Scientist: The target is the bacterial small ribosomal subunit protein uS17: MERGRRKVRVGRVVSNKMDKTIVVSVEDFVRHPLYNKPVKRTKKFKAHDENNVCSIGDRVRIMETRPLSKDKRFRLVDVIEKVK

The starting antibody Fv, numbered sequentially along each chain, is: VH: QVQLVQSGAEVKKPGSSVKVSCKASGGTSEFVRYSWVRQAPGQGLEYLGYISPYVGFINYNEKFKGRVTITADKSTSTAYMELSSLRSEDTAVYYCARTDVFYTPNGEAKEVWGQGTMVTVSS VL: DVVMTQSPLSLPVTLGQPASISCRSSQSLVDSFGDTSLNWFQQRPGQSPRRLIYKASNRASGVPDRFSGSGSGTDFTLKISRVEAEDVGVYYCMQDLVLPETFGQGTKLEIK

Here is the predicted structure of the unmutated complex.
């Protein structure tokens, strides 16, 4: 099984409503097509949280994995900062 | 106050394996990461990988993939690093470090280092 | 892997004078929160490493205020405003944005 192109993202947990699943908000910068300046763009990723350890607001690191479902292609690899 | 105590120095022959332990004492956080770093004599620091027992994840530096095994035992608060197929260039001091994650808005994670374990590989 | 390049590699300094160490990364270390995943470590002779600076400019607990970090993107600097005898050792920059985490080569600070 090949995992040769695994991307790592740092983001903030915005939902943990589903069992073993978190939604992580990741900000990225893209060039504005008209102004040729970096602008912030936010994407959300579903990630697997095997032990249900994340709370909303936690800063986490997620890593690309084989699809675990249609929309879940990442897994939790580290909790960087916990809220509260 | 968390302290990390590593297992003692080892002398190994090429082709063998070594397993270094890193026992944490004190502290109460279960949100921890154990990292392994080595330093060859007169050389800089080199990252081997980490284990996050709370998350259930292990990362290995690809340079060492296939030779390094990192594990942890939550019940004894001990992390382990095993390096197989030893070569003379694996002679180094091996350090463990533990990083605790805290509930703070912009807080600093507490970090503690073990005393280091000298591993000498000689024929 | 992200390559971290330090200069100088050897830094003799007169007691009480400032010291400056540069670190350059092969890619931007800015994360999605706008924080910079650049750290500085100190290793005194015969001791384990110690984190001095995290997020490029934040001093870790117990680190004297004569140590300061600056920079963003790919160019970073560690400054010691007045070098003291206990500052002798090797200083490493390290990035923890991209796995695996990587260190610079080290800068040996000595009192001349």
């Amino acid at each position: 099984m090949e995992r040769g192109r695994r991307k790592v993202r740092v983001g903030r947990v915005v939902s943990n409503k589903m069992d073993k699943t978190i939604v992580v908000s990741v900000e990225d910068f893209v060039r504005h097509p008209l102004y040729n300046k970096p602008v912030k763009r936010t994407k959300k990723f579903k990630a697997h949280d095997e032990n249900n350890v994340c709370s909303i607001g936690d800063r986490v690191r997620i890593m690309e994995t084989r699809p675990l479902s249609k929309d879940k292609r990442f897994r939790l690899v580290d909790v960087i900062e916990k809220v509260k | 106050q968390v302290q990390l105590v590593q297992s003692g120095a080892e002398v190994k022959k090429p082709g063998s394996s070594v397993k270094v332990s890193c026992k944490a004492s004190g502290g109460t956080s279960e949100f921890v990461r154990y990292s392994w770093v080595r330093q060859a004599p007169g050389q800089g620091l080199e990252y081997l990988g980490y284990i996050s027992p709370y998350v259930g994840f292990i990362n290995y530096n690809e340079k060492f993939k296939g030779r390094v095994t990192i594990t942890a035992d939550k019940s004894t608060s001990t992390a382990y690093m095993e390096l197989s197929s030893l070569r003379s260039e694996d002679t180094a001091v091996y350090y463990c470090a533990r990083t605790d994650v805290f509930y703070t808005p912009n807080g600093e994670a507490k970090e503690v280092w073990g005393q280091g374990t000298m591993v000498t590989v000689s024929s | 892997d992200v390559v971290m390049t330090q200069s100088p590699l050897s830094l003799p300094v007169t007691l009480g004078q400032p010291a400056s160490i540069s670190c350059r990364s092969s890619q931007s270390l800015v994360d999605s929160f706008g924080d910079t995943s650049l750290n500085w470590f100190q290793q005194r002779p015969g001791q384990s490493p110690r984190r001095l600076i995290y997020k490029a400019s934040n001093r870790a607990s117990g680190v004297p205020d004569r140590f300061s970090g600056s920079g963003s993107g790919t160019d970073f600097t560690l400054k010691i405003s007045r070098v003291e005898a206990e500052d002798v050792g090797v200083y490493y920059c390290m990035q923890d944005l991209v796995l695996p985490e990587t260190f610079g080569q080290g800068t040996k600070l000595e009192i001349k």

Colleague: All structures and binding outcomes here are computed predictions, not measurements.

Scientist: True or false: light L97I makes the antibody a weaker binder.

Colleague: False; predicted binding barely shifts. In CDR-L3, leucine grazes target V10 and R61, while isoleucine grazes V8 and R61. Light S32 gains a hydrogen bond to the target's E27 backbone, and light L99 loses its contact with target R61. The starting design remains our template, the best so far.

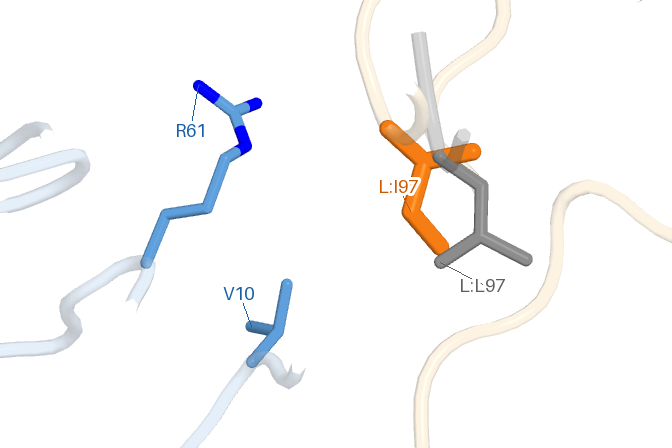
Light L97I is shown near target V10 and R61, with the old side chain gray, the new one orange and target residues blue. These views use one predicted model apiece and draw its polar contacts as dashes; the text counts only contacts that most of the models share.

Scientist: Does heavy Y103D strengthen binding?

Colleague: No, predicted binding gets weaker. This CDR-H3 tyrosine lies against target K82 and V83. The variant cannot be placed reliably, but a short, charged aspartate probably cannot replace the ring's packing.

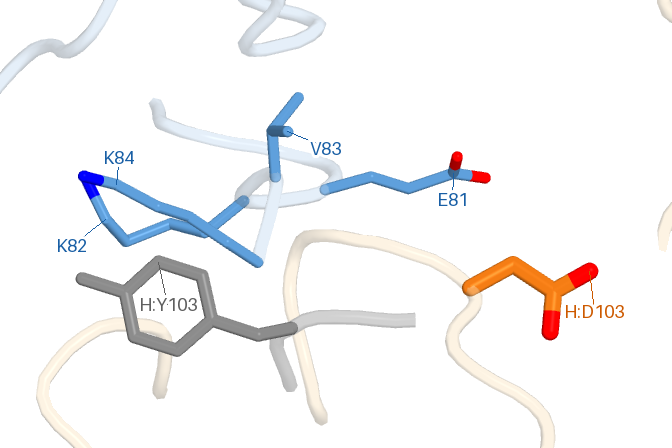
Heavy Y103D is overlaid on the template's pose beside target K82 and V83.

Scientist: Does a variant with heavy F102H and Y103E bind more tightly than the template?

Colleague: No; it is predicted to bind more weakly. Heavy F102 only brushes target K82, and neither replacement has a dependable position. Both trials with an acid at heavy 103 fare worse despite the nearby lysine, suggesting that packing matters more than charge there, though F102H may contribute.

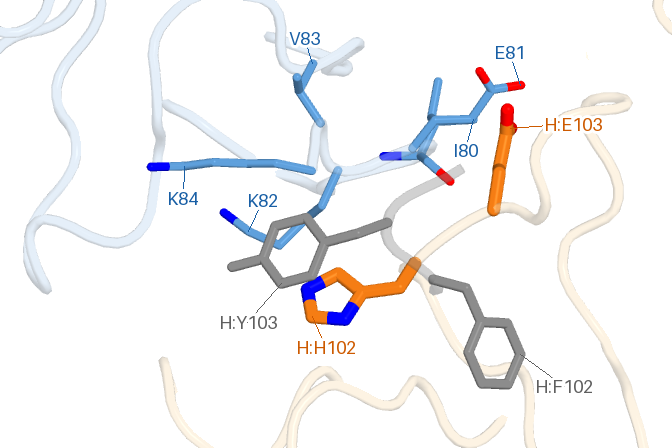
Heavy F102H and Y103E are overlaid on the template's pose along target I80 to K84.

Scientist: True or false: heavy V55Y with F57P weakens binding.

Colleague: True, modelled binding weakens. In CDR-H2, V55 rests on target L76, V77 and D78, and F57 covers target M63, R75 and V77. The new arrangement is uncertain. Tyrosine may crowd the strand, while proline removes an aromatic surface and may bend the loop, but this trial cannot separate them.

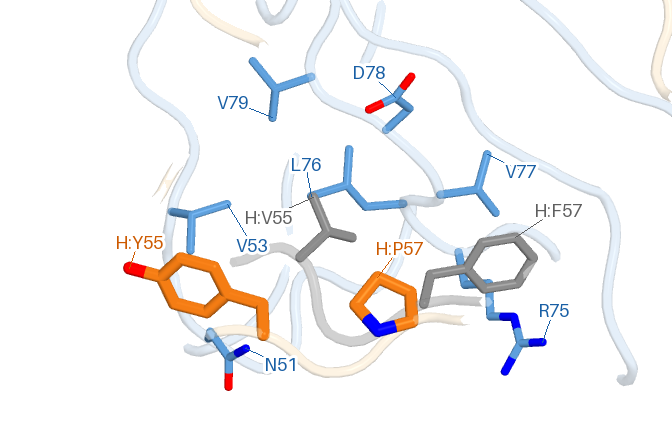
Heavy V55Y and F57P are overlaid on the template's pose along target R75 to V79.

Scientist: Does heavy V101Q strengthen binding?

Colleague: No, it is expected to weaken it. This CDR-H3 valine nestles against target V79, E81 and K82. Glutamine's contacts are unresolved; it may be too long for a site that accommodates a compact, branched side chain.

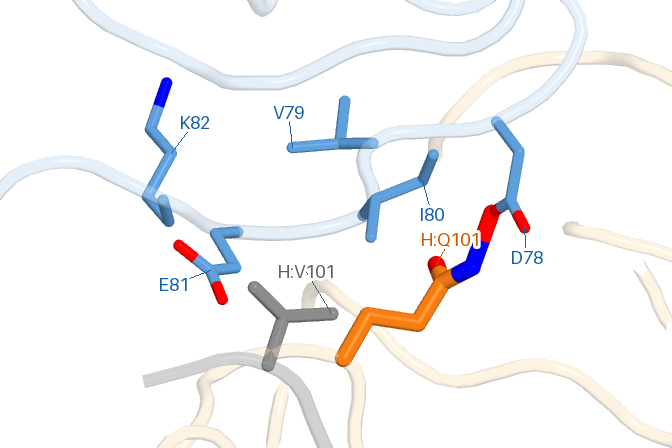
Heavy V101Q is shown with target V79, E81 and K82.

Scientist: Does the heavy Y50L variant hold the target more tightly?

Colleague: No; computed binding is weaker. The CDR-H2 tyrosine hydrogen-bonds to the backbone of target V77. No trustworthy pose emerges for leucine, which has neither the hydroxyl nor the reach, and that plausibly explains the loss.

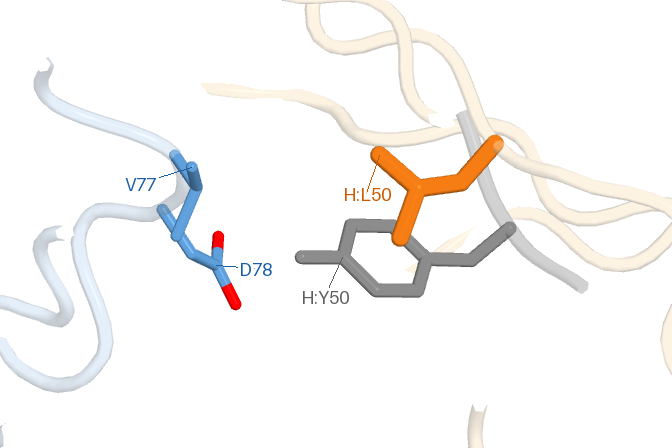
Heavy Y50L is shown with target V77 and D78.

Scientist: True or false: light S32I weakens binding.

Colleague: True, in the prediction. This CDR-L1 serine hydrogen-bonds to the target's V10 backbone and sits against its V26 and E27. Where isoleucine would settle is unclear, but it is bulkier and its side chain cannot form hydrogen bonds.

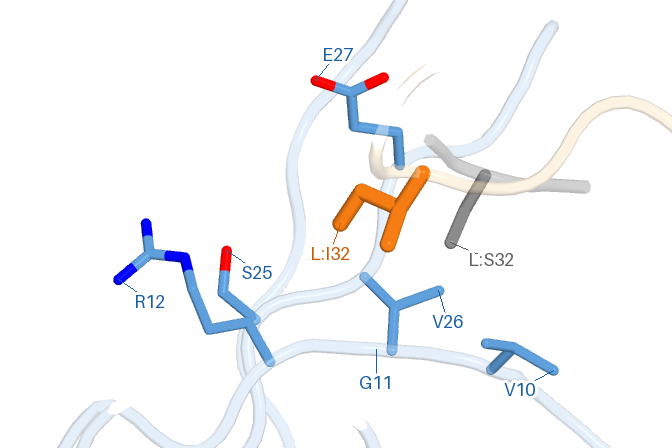
Light S32I is shown with target V10, V26 and E27.

Scientist: Does light S32Y strengthen binding?

Colleague: No, predicted binding drops again, with no reliable placement. Tyrosine has a hydroxyl, but carries it much farther out. Together, these two trials suggest that the spot beside the target's V10 backbone needs something both small and polar.

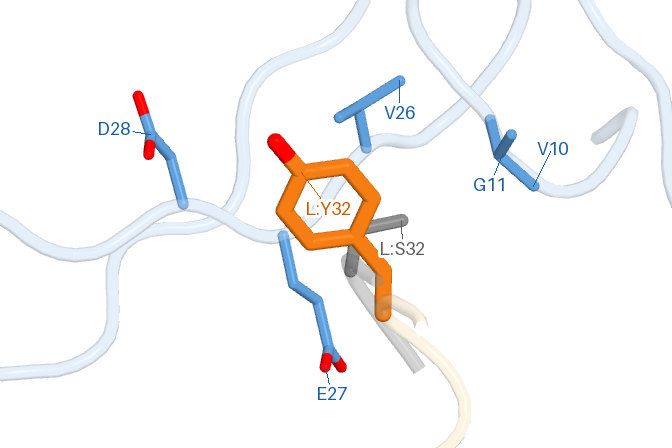
Light S32Y is shown with target V10, G11 and E27.

Scientist: With heavy V101T and light V98E, does the antibody bind more tightly than the template?

Colleague: Yes, it is predicted to bind more tightly, and this becomes the template. Threonine keeps valine's contacts with target E81 and K82 and adds a hydrogen bond to the V79 backbone. In CDR-L3, V98 has no steady partner, whereas glutamate just reaches target V8. Some packing by heavy R33, light S32 and light L99 is lost. Unlike glutamine, threonine adds polarity while keeping valine's shape, which may help, but neither mutation can be credited alone.

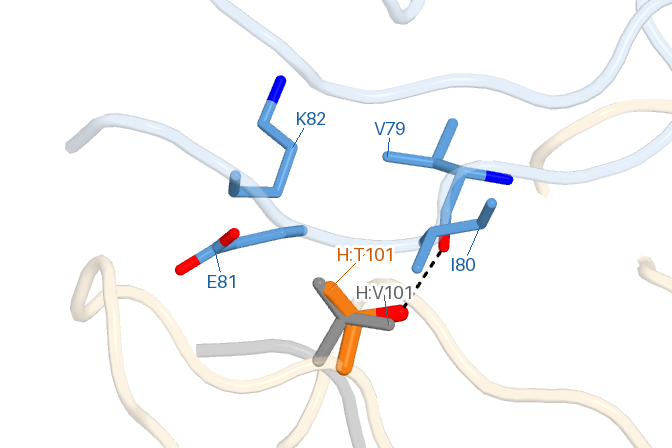
Heavy V101T is shown along target V79 to K82.

Scientist: True or false: light S37Y makes it a weaker binder.

Colleague: False, predicted binding strengthens, and the mutation is carried forward. Serine at this CDR-L1 position makes no lasting contact, while tyrosine lightly touches target V10, R59 and I80. Light D31 also regains a salt bridge to target R59. The ring may fill a gap and steady the loop.

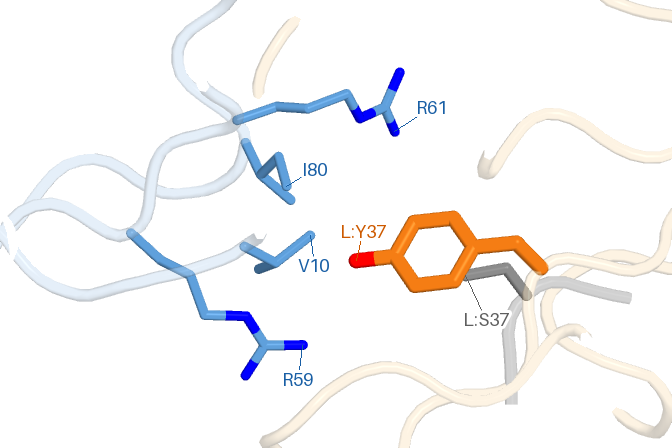
Light S37Y is shown with target V10, R59 and I80.

Scientist: Does pairing heavy R33Y with heavy V55N strengthen binding?

Colleague: No, modelled binding gets far weaker. R33 in CDR-H1 forms a salt bridge with target D78, despite lying near the target's positive R61, and heavy V55 leans on target L76. Neither new residue can be located with confidence. Losing the salt bridge is a plausible cause, though both positions change.

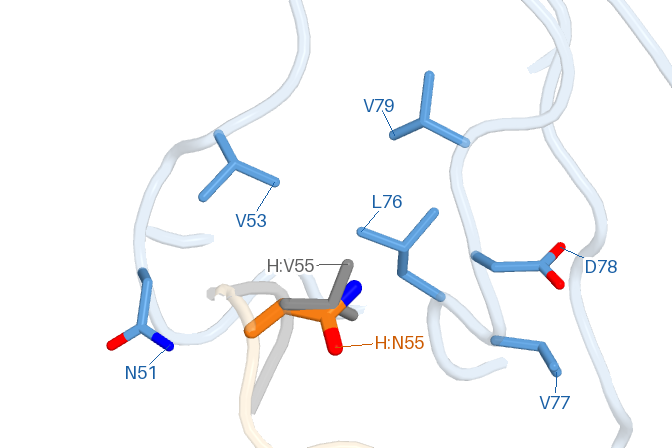
Heavy V55N is shown with target N51, L76 and D78.

Scientist: Does heavy V55N with light L97Q bind more tightly than the template?

Colleague: No, predicted binding is essentially unchanged, so the template stays. Asparagine still meets target L76 and adds a hydrogen bond to the V77 backbone. Glutamine skims target V8 and R61, as leucine does, but no longer V10. Since V55N is tolerated here, R33Y is the likelier cause of the previous drop.

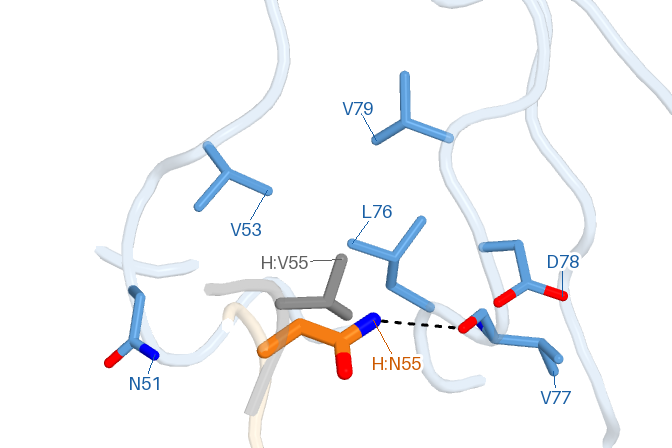
Heavy V55N is shown with target L76 and V77.

Scientist: True or false: heavy F102V weakens binding.

Colleague: False, it is computed to be a stronger binder and becomes the template. Phenylalanine in this CDR-H3 position now rests only on target I80, whereas valine contacts V79, I80 and K82. The smaller side chain may let the loop sit closer. Elsewhere, light E98 gains a salt bridge to target K7, while light D31 loses its bridge to target R59.

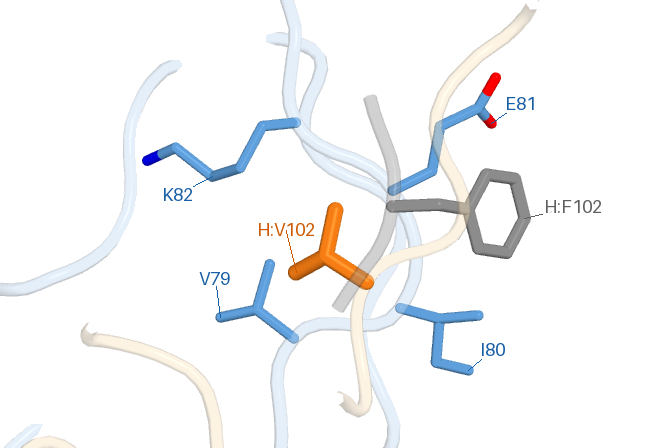
Heavy F102V is shown with target V79, I80 and K82.

Scientist: Does light F33Y strengthen binding?

Colleague: No, predicted binding stays about the same, and the template keeps phenylalanine. Either ring in CDR-L1 lies over target V10, G11 and R59. Tyrosine loses contact with target R12, while light S32 gains a hydrogen bond to the target's E27 backbone, so the changes may offset each other.

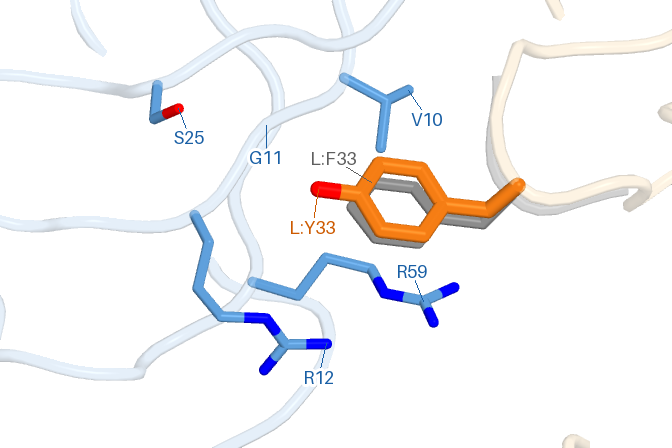
Light F33Y is shown with target V10, G11, R12 and R59.

Scientist: Does the heavy F31I variant bind the target more tightly?

Colleague: No; binding is expected to be weaker. The CDR-H1 phenylalanine spans target V53, V79 and K82, but isoleucine reaches only K82. Nearby contacts shift both ways: heavy Y103 loses its backbone hydrogen bond with target I80, for example, while heavy Y50 regains one to target V77. The broad ring may both cover this patch and support CDR-H3.

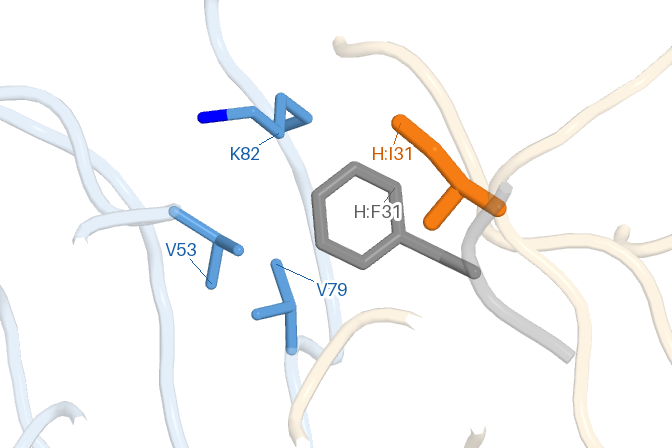
Heavy F31I is shown with target V53, V79 and K82.

Scientist: True or false: heavy Y54F weakens binding.

Colleague: False; computed binding hardly moves, and tyrosine stays. Both CDR-H2 residues press against target V53 and hydrogen-bond through their backbone to target N51, so the hydroxyl appears dispensable.

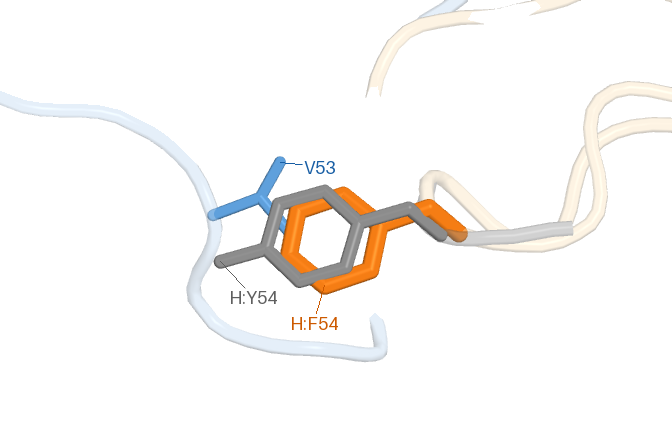
Heavy Y54F is shown with target V53.

Scientist: Do heavy Y50L and V55K together strengthen binding?

Colleague: No, predicted binding gets far weaker. In this template, heavy Y50 only grazes target V77 and D78, while heavy V55 contacts target L76 and hydrogen-bonds through its backbone to target N51. The variant's geometry is uncertain. Y50L alone is unfavorable in the starting design, and a long, charged lysine beside the target's leucine may add to the cost, though its share is not isolated.

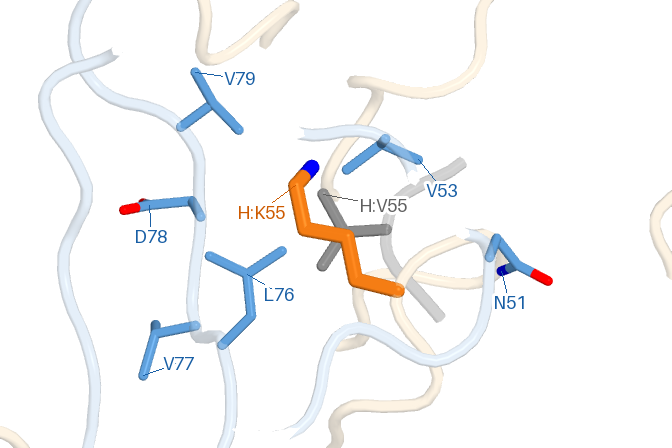
Heavy V55K is shown with target N51, V53 and L76.

Scientist: Does the light L97H variant bind more tightly than the template?

Colleague: No, modelled binding is essentially unchanged, so leucine stays. Its backbone hydrogen bond to target R61 gives way to faint histidine contacts with target V8 and R61, and light E98 loses its salt bridge to target K7. The contacts do not explain why those losses cost so little.

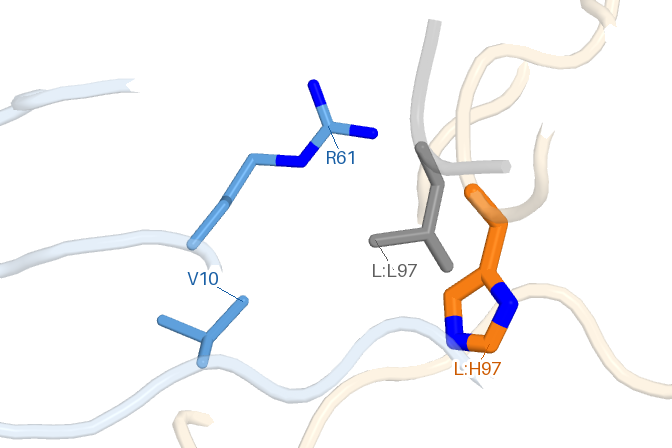
Light L97H is shown with target V10 and R61.

Scientist: Which design ranks best overall?

Colleague: The one carrying heavy V101T and F102V with light S37Y and V98E. It is predicted to bind far better than the start, with moderate confidence in its modelled interface: VH: QVQLVQSGAEVKKPGSSVKVSCKASGGTSEFVRYSWVRQAPGQGLEYLGYISPYVGFINYNEKFKGRVTITADKSTSTAYMELSSLRSEDTAVYYCARTDTVYTPNGEAKEVWGQGTMVTVSS VL: DVVMTQSPLSLPVTLGQPASISCRSSQSLVDSFGDTYLNWFQQRPGQSPRRLIYKASNRASGVPDRFSGSGSGTDFTLKISRVEAEDVGVYYCMQDLELPETFGQGTKLEIK

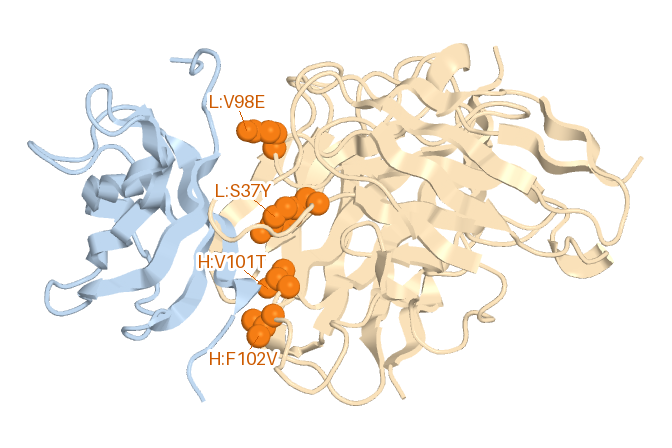
The whole final complex shows the target in pale blue and the antibody in pale orange, with side chains that differ from the start as orange spheres.

Scientist: What does this target want from a binder?

Colleague: The predictions favor close packing and hydrogen bonds to the backbone along target R75 to K82. In CDR-H3, that means compact, branched residues at heavy 101 and 102, with threonine bonding to target V79, followed by tyrosine at heavy 103. They also favor keeping aromatic rings at heavy 31, 54 and 57, over target V53, V79, M63 and V77, along with heavy Y50 and, probably, heavy R33 opposite target D78.

On the light chain, the preferred design has small, polar S32 at the target's V10 backbone, with aromatics at light 33 and 37. Light D35 and E98 pair with target R59 and K7, although neither acid is tested alone. Light 97 tolerates several side chains, and either phenylalanine or tyrosine serves at light 33 and heavy 54.

The predictions argue against acids at heavy 103, glutamine at heavy 101, bulk at light 32, and trading the ring at heavy 31 or 50 for an aliphatic side chain. At heavy 55, valine or asparagine looks safer than tyrosine or lysine, though that rests on paired mutations.